Interviewer: How does a binder cover exposed aromatic rings on a helix while also satisfying the polar backbone of a neighbouring strand, with charged side chains all around? That is the problem at this site on Plasmodium 4a-hydroxytetrahydrobiopterin dehydratase.

The target sequence is: MIIFDKNKINTLIPLWNYKIKENCYNYIERKIIFPSFSQAWKFMNEISEHNEKINHHCKYINDYNKVKIKIYTHTLKDITEKDIKLANIIDDTLKNYDHEIKKEKTINK

The starting minibinder, of 70 residues, is: SNIPTVRQEIINFFRKNLPPDTSVEVRSLRRAGDRYLARMVVGGRRFLFLLKPEIRGGEPHFIIEVLPPE

Structure prediction before any mutation:
Amino acid sequence: MIIFDKNKINTLIPLWNYKIKENCYNYIERKIIFPSFSQAWKFMNEISEHNEKINHHCKYINDYNKVKIKIYTHTLKDITEKDIKLANIIDDTLKNYDHEIKKEKTINK
Amino acid sequence: SNIPTVRQEIINFFRKNLPPDTSVEVRSLRRAGDRYLARMVVGGRRFLFLLKPEIRGGEPHFIIEVLPPE
Repeated sequence: MIIFDKNKINTLIPLWNYKIKENCYNYIERKIIFPSFSQAWKFMNEISEHNEKINHHCKYINDYNKVKIKIYTHTLKDITEKDIKLANIIDDTLKNYDHEIKKEKTINK
Repeated sequence: SNIPTVRQEIINFFRKNLPPDTSVEVRSLRRAGDRYLARMVVGGRRFLFLLKPEIRGGEPHFIIEVLPPE
């Protein structure tokens, strides 16, 4: 199983942020702003069906119309091809939703 | 706030912001620090939530963390 580093992630899934939870795990994260809570909820339910179909899950944090998604492979505490596959499914699904992209600035030094 | 009041605030929040035919049921609710651990049925589907209460615009609001099912 391949582990993906920051450079590879920035190339393959550029809308996702590579993040480190020090001494715990590495993960990818995407923040999305929807027009309404109902749309955010509809989206989370749709991705939940994909989670079940591919047997790979993620963490959702929802603040009304905003959704933050965290993905990593728990057994390896890092980012694998399964995480990339789920990220691509999420990106493809979002094409059917009205939304804004919110990407955090990466620390340069 | 107390559990019965928070339970009703959670139900009202989901019903207000989802289509009117969406079922909303709180199966269990307990305090977990500054949050509430809730087992809910929403739209016929079971969820496990950590809910952080806030007041926005003078009304109860919740930041929702969706946990893996148990």

Designer: All structures and binding outcomes here come from computational prediction, not measurement. At the start, binder Ile64 and Val66, in the fourth strand, form backbone hydrogen bonds with target Asn62 and Tyr60. Binder Phe13, Phe14, Asn17 and Leu18, in and just after the first helix, gather around target Phe37. Target Trp41 meets binder Phe14 and Leu18, along with Val42 from the second strand and Phe47 and Phe49 from the third. Each round is compared with the parent sequence, the best design so far, and only improvements carry forward.

Interviewer: Is the H61T variant worth synthesizing if I want tighter binding?

Designer: Probably not; predicted binding looks unchanged. Binder His61, in the fourth strand, hydrogen bonds to target Asp63 and rests against Tyr64. Threonine keeps neither contact, though binder Arg56 now reaches that tyrosine and may compensate.

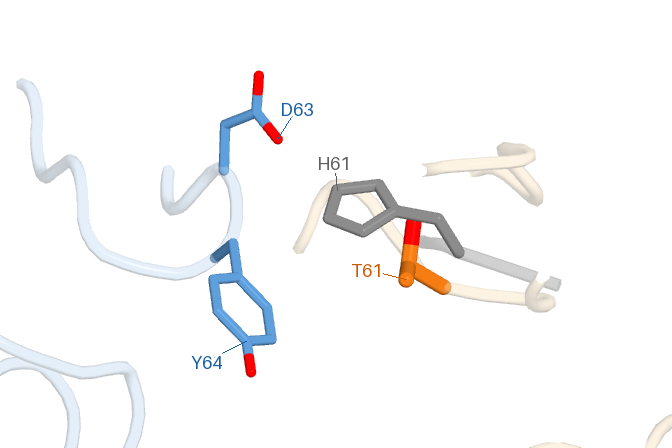
H61T beside target Asp63 and Tyr64, with the old side chain gray, the new one orange and target residues blue. Dashes in these pictures mark polar contacts in a single prediction; the text counts only contacts that most of the models share.

Interviewer: Is R45N/I63N a help, a hindrance or neither?

Designer: A hindrance, by prediction. Binder Arg45, in the third strand, only grazes the target helix, whereas asparagine hydrogen bonds to target Asn45 and Glu49. Binder position 63 still touches target Asp63, but binder Phe13 and Asn17 lose their packing against target Tyr64. This round alone cannot apportion the blame.

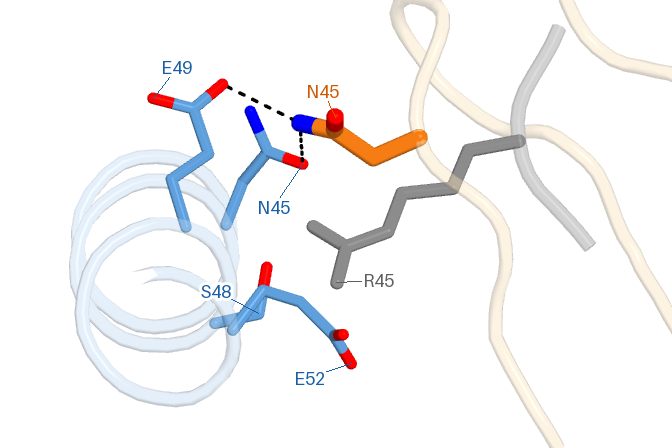
R45N with target Asn45, Ser48, Glu49 and Glu52.

Interviewer: What's the verdict on I63N alone?

Designer: Unfavourable, with weaker binding predicted. Either side chain at this fourth-strand position lies against target Asp63, but the binder's helix loses contacts: Phe13 and the Asn17 hydrogen bond let go of target Tyr64, and binder Phe14 leaves target Phe37. Asparagine is polar and less suited to a strand, so it may unsettle the structure supporting that helix.

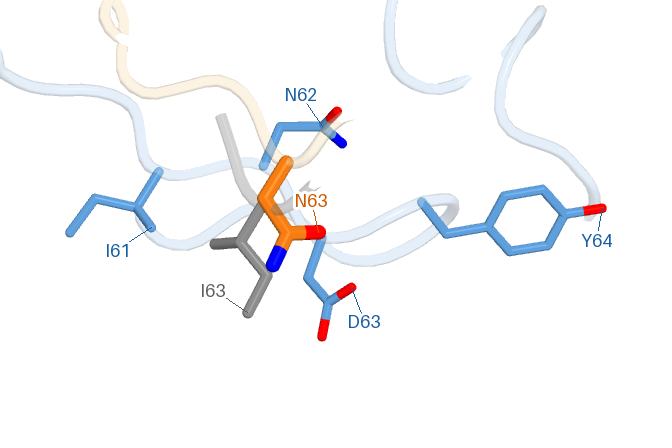
I63N with target Ile61, Asn62, Asp63 and Tyr64.

Interviewer: Is V66M tolerated without loss of affinity?

Designer: Yes, and predicted affinity even improves. Methionine keeps valine's backbone hydrogen bond and packing with target Tyr60, and also reaches target Met44. Its longer, flexible side chain probably fills nonpolar space between the target's strand and helix. Binder Pro68 and Pro69 also settle against target His57 and Glu52, respectively. V66M enters the parent sequence.

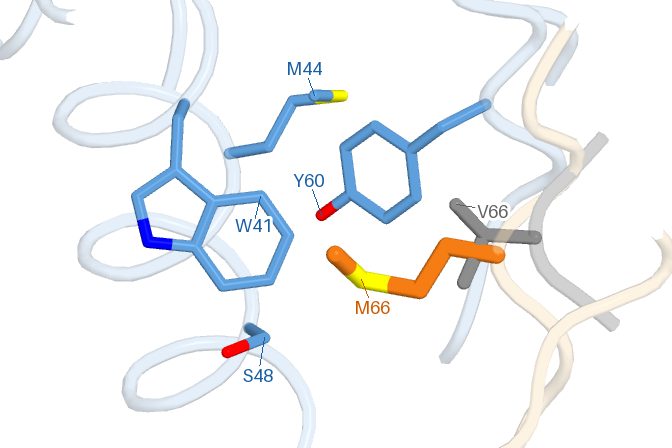
V66M with target Trp41, Met44, Ser48 and Tyr60.

Interviewer: Would V42A/I63V be worth making for tighter binding?

Designer: No, it is expected to bind worse. Binder position 42 still touches target Trp41, and binder position 63 still touches target Asp63, so the contacts don't explain it. Both swaps remove nonpolar bulk from strands, which might loosen the packing.

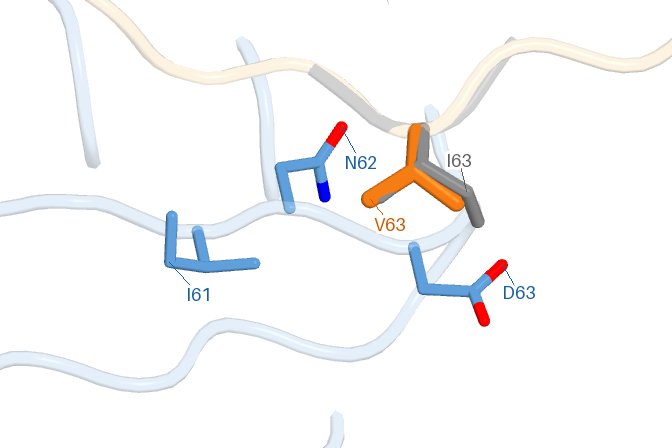
I63V with target Ile61, Asn62 and Asp63.

Interviewer: Does H61F/I64F help, hinder or neither?

Designer: Neither, really, in the prediction. Binder Phe61 stays against target Tyr64 but lacks histidine's hydrogen bond to Asp63. Binder Phe64 retains isoleucine's backbone bond and contact with target Phe37, adding packing against Trp41 and Asn62. Meanwhile binder Phe13 leaves target Tyr64. Gains and losses may cancel.

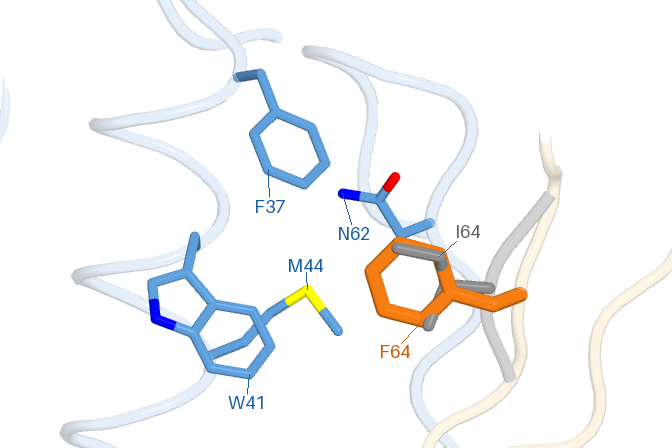
I64F with target Phe37, Trp41, Met44 and Asn62.

Interviewer: Your verdict on F14V/F49M?

Designer: Strongly unfavourable, with far weaker modelled binding. Binder Phe14 leans on target Trp41, whereas valine merely brushes Phe37. Binder Met49 maintains contact with the tryptophan, while binder Arg45 loses its hydrogen bond to target Asn45 and its packing against Glu49. Reduced cover for the tryptophan is a plausible cause, though neither swap is isolated.

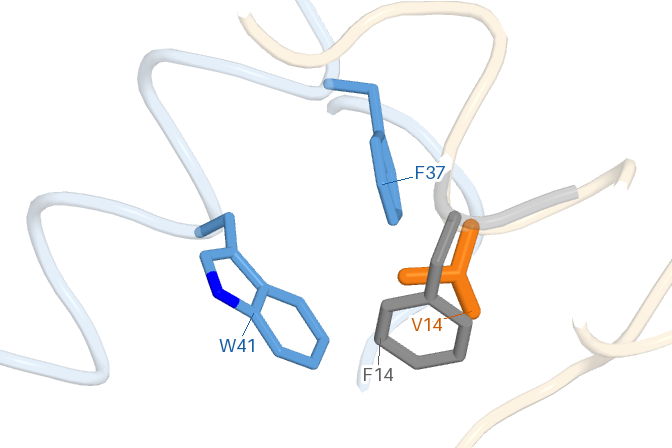
F14V with target Phe37 and Trp41.

Interviewer: Can the binder take E70N without losing affinity?

Designer: Yes, with computed affinity unchanged. The binder's last residue makes no lasting target contact as glutamate or asparagine, so its charge seems unimportant.

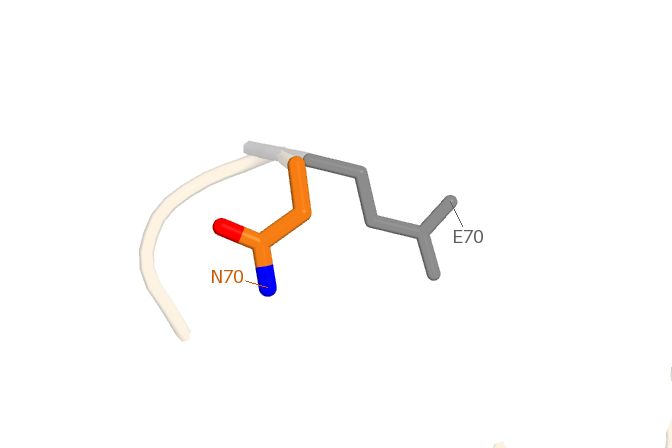
E70N, with no target residue near enough to draw.

Interviewer: Is P53K worth synthesizing for a tighter binder?

Designer: Probably not; binding is predicted to stay level. Replacing proline frees the backbone in the binder's third strand, and lysine adds a charge, but neither residue steadily engages the target.

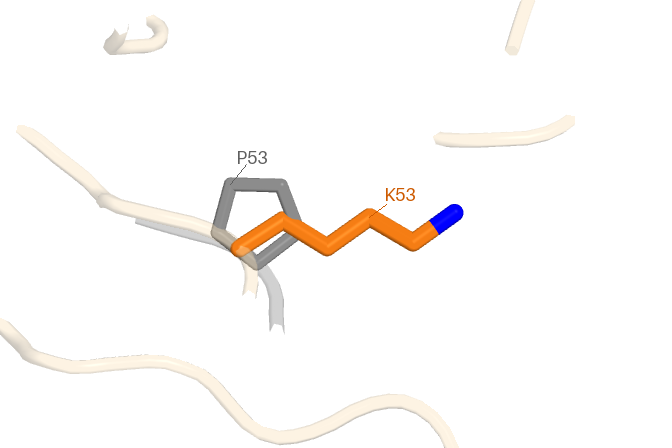
P53K, with no target residue close enough to show.

Interviewer: How would you call F13Y/F47E: help, hindrance or neither?

Designer: A help to predicted binding. Binder Tyr13 keeps target Phe37 but gives up Tyr64, and binder Glu47 lies against target Trp41 as phenylalanine does. Binder Leu18 gains contact with target Ser38, while binder Arg45 loses hydrogen bonding to target Asn45 and packing against Glu49. These shifts don't readily explain the gain. Both swaps join the parent sequence.

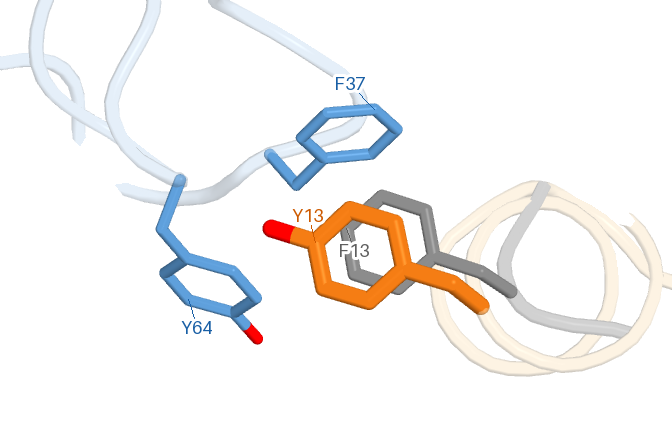
F13Y with target Phe37 and Tyr64.

Interviewer: What's the verdict on I64N/M66S?

Designer: Unfavourable, with a large drop in expected binding. The backbone hydrogen bonds to target Asn62 and Tyr60 survive, and serine even adds a bond to the Tyr60 backbone. But binder position 64 loses target Phe37, and position 66 loses target Met44. Contacts with target Ser38, Trp41 and His57 fall away elsewhere too. Strand pairing apparently needs nonpolar packing alongside it.

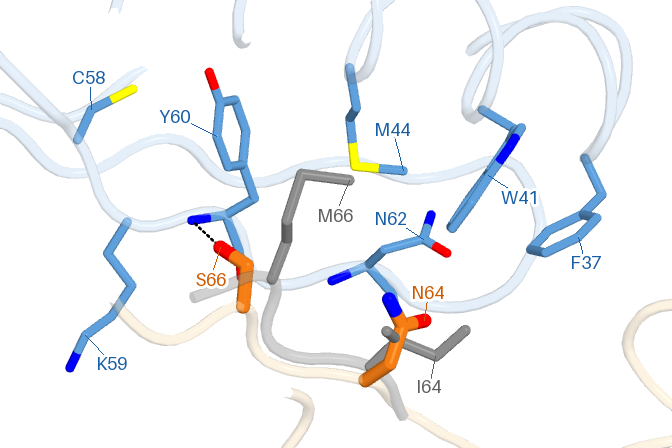
M66S and I64N with target residues including Phe37, Trp41, Met44, Tyr60 and Asn62.

Interviewer: Is H61Y tolerated?

Designer: Yes, with modelled affinity about the same. Tyrosine preserves histidine's contact with target Tyr64 and drops the hydrogen bond to Asp63, while binder Tyr13 gains contact with target Tyr64. As with threonine and phenylalanine here, that bond looks dispensable.

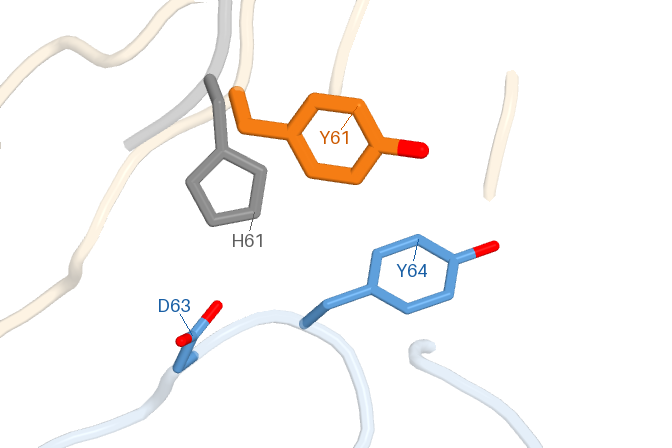
H61Y with target Asp63 and Tyr64.

Interviewer: If I want tighter binding, should I make Y13K?

Designer: No, it is predicted to bind worse. Binder Tyr13 sits against target Phe37, while lysine only skims Phe37 and Tyr64. Binder His61 also loses its contact with target Tyr64. A flexible, charged chain is probably a poor substitute for a ring on this aromatic patch.

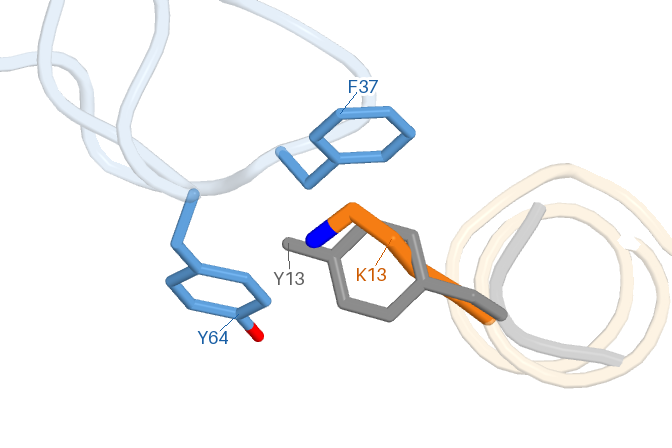
Y13K with target Phe37 and Tyr64.

Interviewer: Is F49L a help, a hindrance or neither?

Designer: A help, according to the prediction. Leucine touches target Trp41 just as phenylalanine does, and nearby binder Glu47 gains a hydrogen bond to target Asn45. The smaller nonpolar side chain may let the third strand fit the target helix better. F49L goes into the parent sequence.

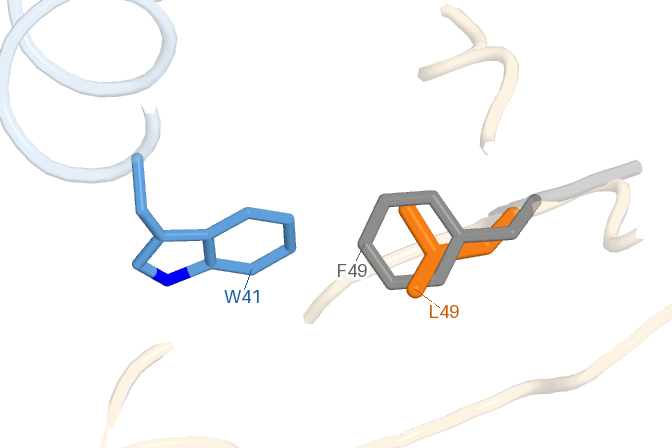
F49L with target Trp41.

Interviewer: And the verdict on R45H?

Designer: Neutral, with computed binding unchanged. In this parent sequence, binder Arg45 rests on target Asn45 and forms a salt bridge with Glu49. Histidine keeps the packing and trades the bridge for a hydrogen bond to target Asn45, apparently an even exchange.

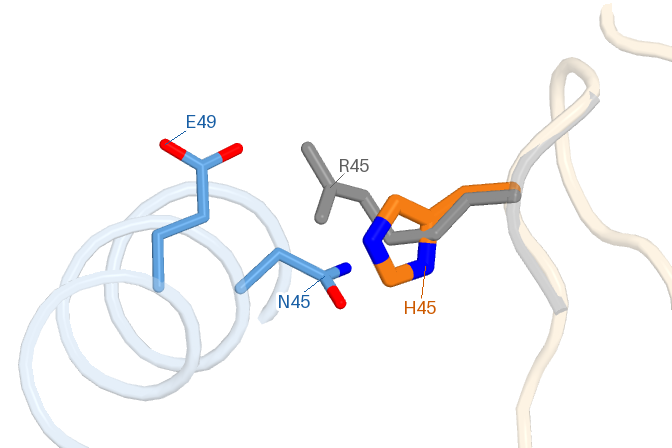
R45H with target Asn45 and Glu49.

Interviewer: Does affinity survive P19V?

Designer: Yes, it is predicted to hold steady. In the loop after the binder's first helix, proline and valine alike make only glancing contact with target Ser38, so little seems to be at stake.

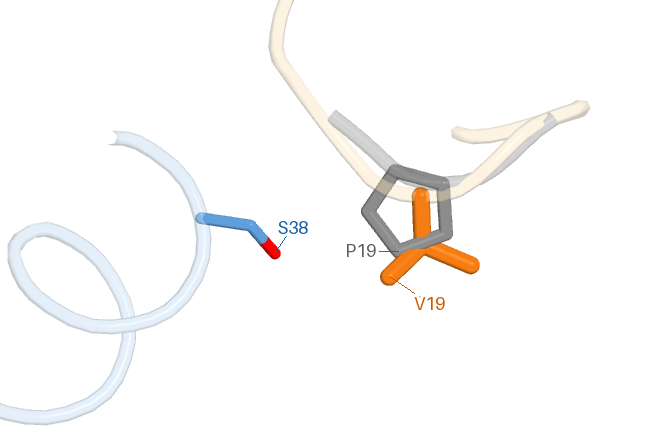
P19V with target Ser38.

Interviewer: Would V42I merit synthesis for tighter binding?

Designer: Probably not; expected binding is much the same. Both residues meet target Trp41 from the binder's second strand, and isoleucine's extra carbon finds no new partner.

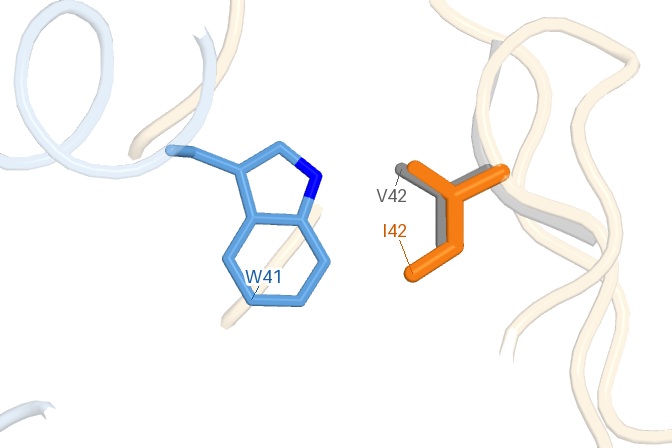
V42I with target Trp41.

Interviewer: Does Y13F help or hinder?

Designer: Neither, really, as modelled. Phenylalanine keeps target Phe37 and regains Tyr64, so the hydroxyl on binder Tyr13 seems unnecessary. This points to F47E as the likelier source of the F13Y/F47E gain, although the parent sequence now also carries F49L.

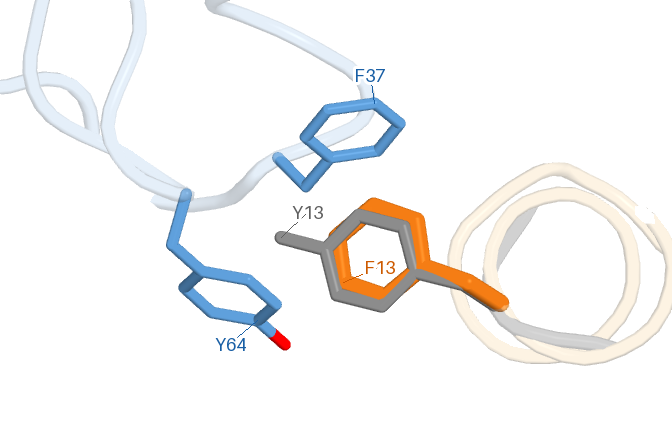
Y13F with target Phe37 and Tyr64.

Interviewer: What's the verdict on I63V by itself?

Designer: Neutral; predicted binding is unchanged. Isoleucine presses against target Asp63, while valine only grazes Ile61, Asn62 and Asp63. Since asparagine keeps that packing yet fares worse, a nonpolar, strand-favouring residue probably matters more than the contact. The result also casts suspicion on V42A in the earlier pair, though the parent sequence differs.

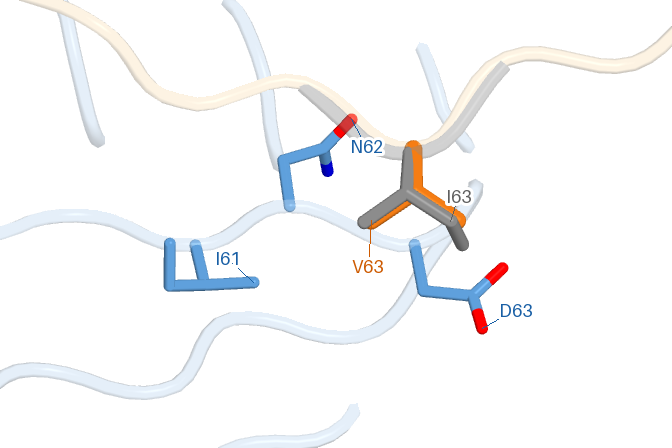
I63V with target Ile61, Asn62 and Asp63.

Interviewer: Which design comes out best overall?

Designer: The one carrying F13Y/F47E/F49L/V66M. It is predicted to bind far better than the start, and its interface is modelled with confidence.

Its sequence is: SNIPTVRQEIINYFRKNLPPDTSVEVRSLRRAGDRYLARMVVGGRRELLLLKPEIRGGEPHFIIEMLPPE

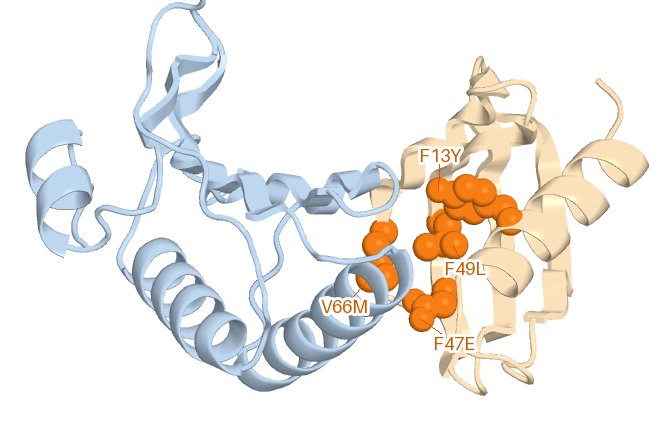
The whole final complex, with the target pale blue, the binder pale orange and side chains that differ from the start as orange spheres.

Interviewer: So what does this target want from a binder?

Designer: The predictions favour a strand that pairs with target Tyr60 and Asn62 while presenting nonpolar side chains to the target helix. Binder Ile64 covers target Phe37, and methionine at binder position 66 reaches target Met44 where valine does not. Making both positions small and polar is very costly, even with the backbone bonds intact.

They also favour nonpolar cover over target Phe37 and Trp41. On the binder, that means an aromatic ring at 13, Phe14 and Leu18 retained, valine or isoleucine at 42, and leucine in preference to phenylalanine at 49. Beside that patch, binder Glu47 can both touch target Trp41 and hydrogen bond to target Asn45. Binder position 63 does well with isoleucine or valine.

The binder changes to avoid are lysine at 13, asparagine at 63, and the paired losses of bulk in F14V/F49M and V42A/I63V. Binder positions 19, 45, 53, 61 and 70 accept the single swaps tried there, with no predicted gain in binding.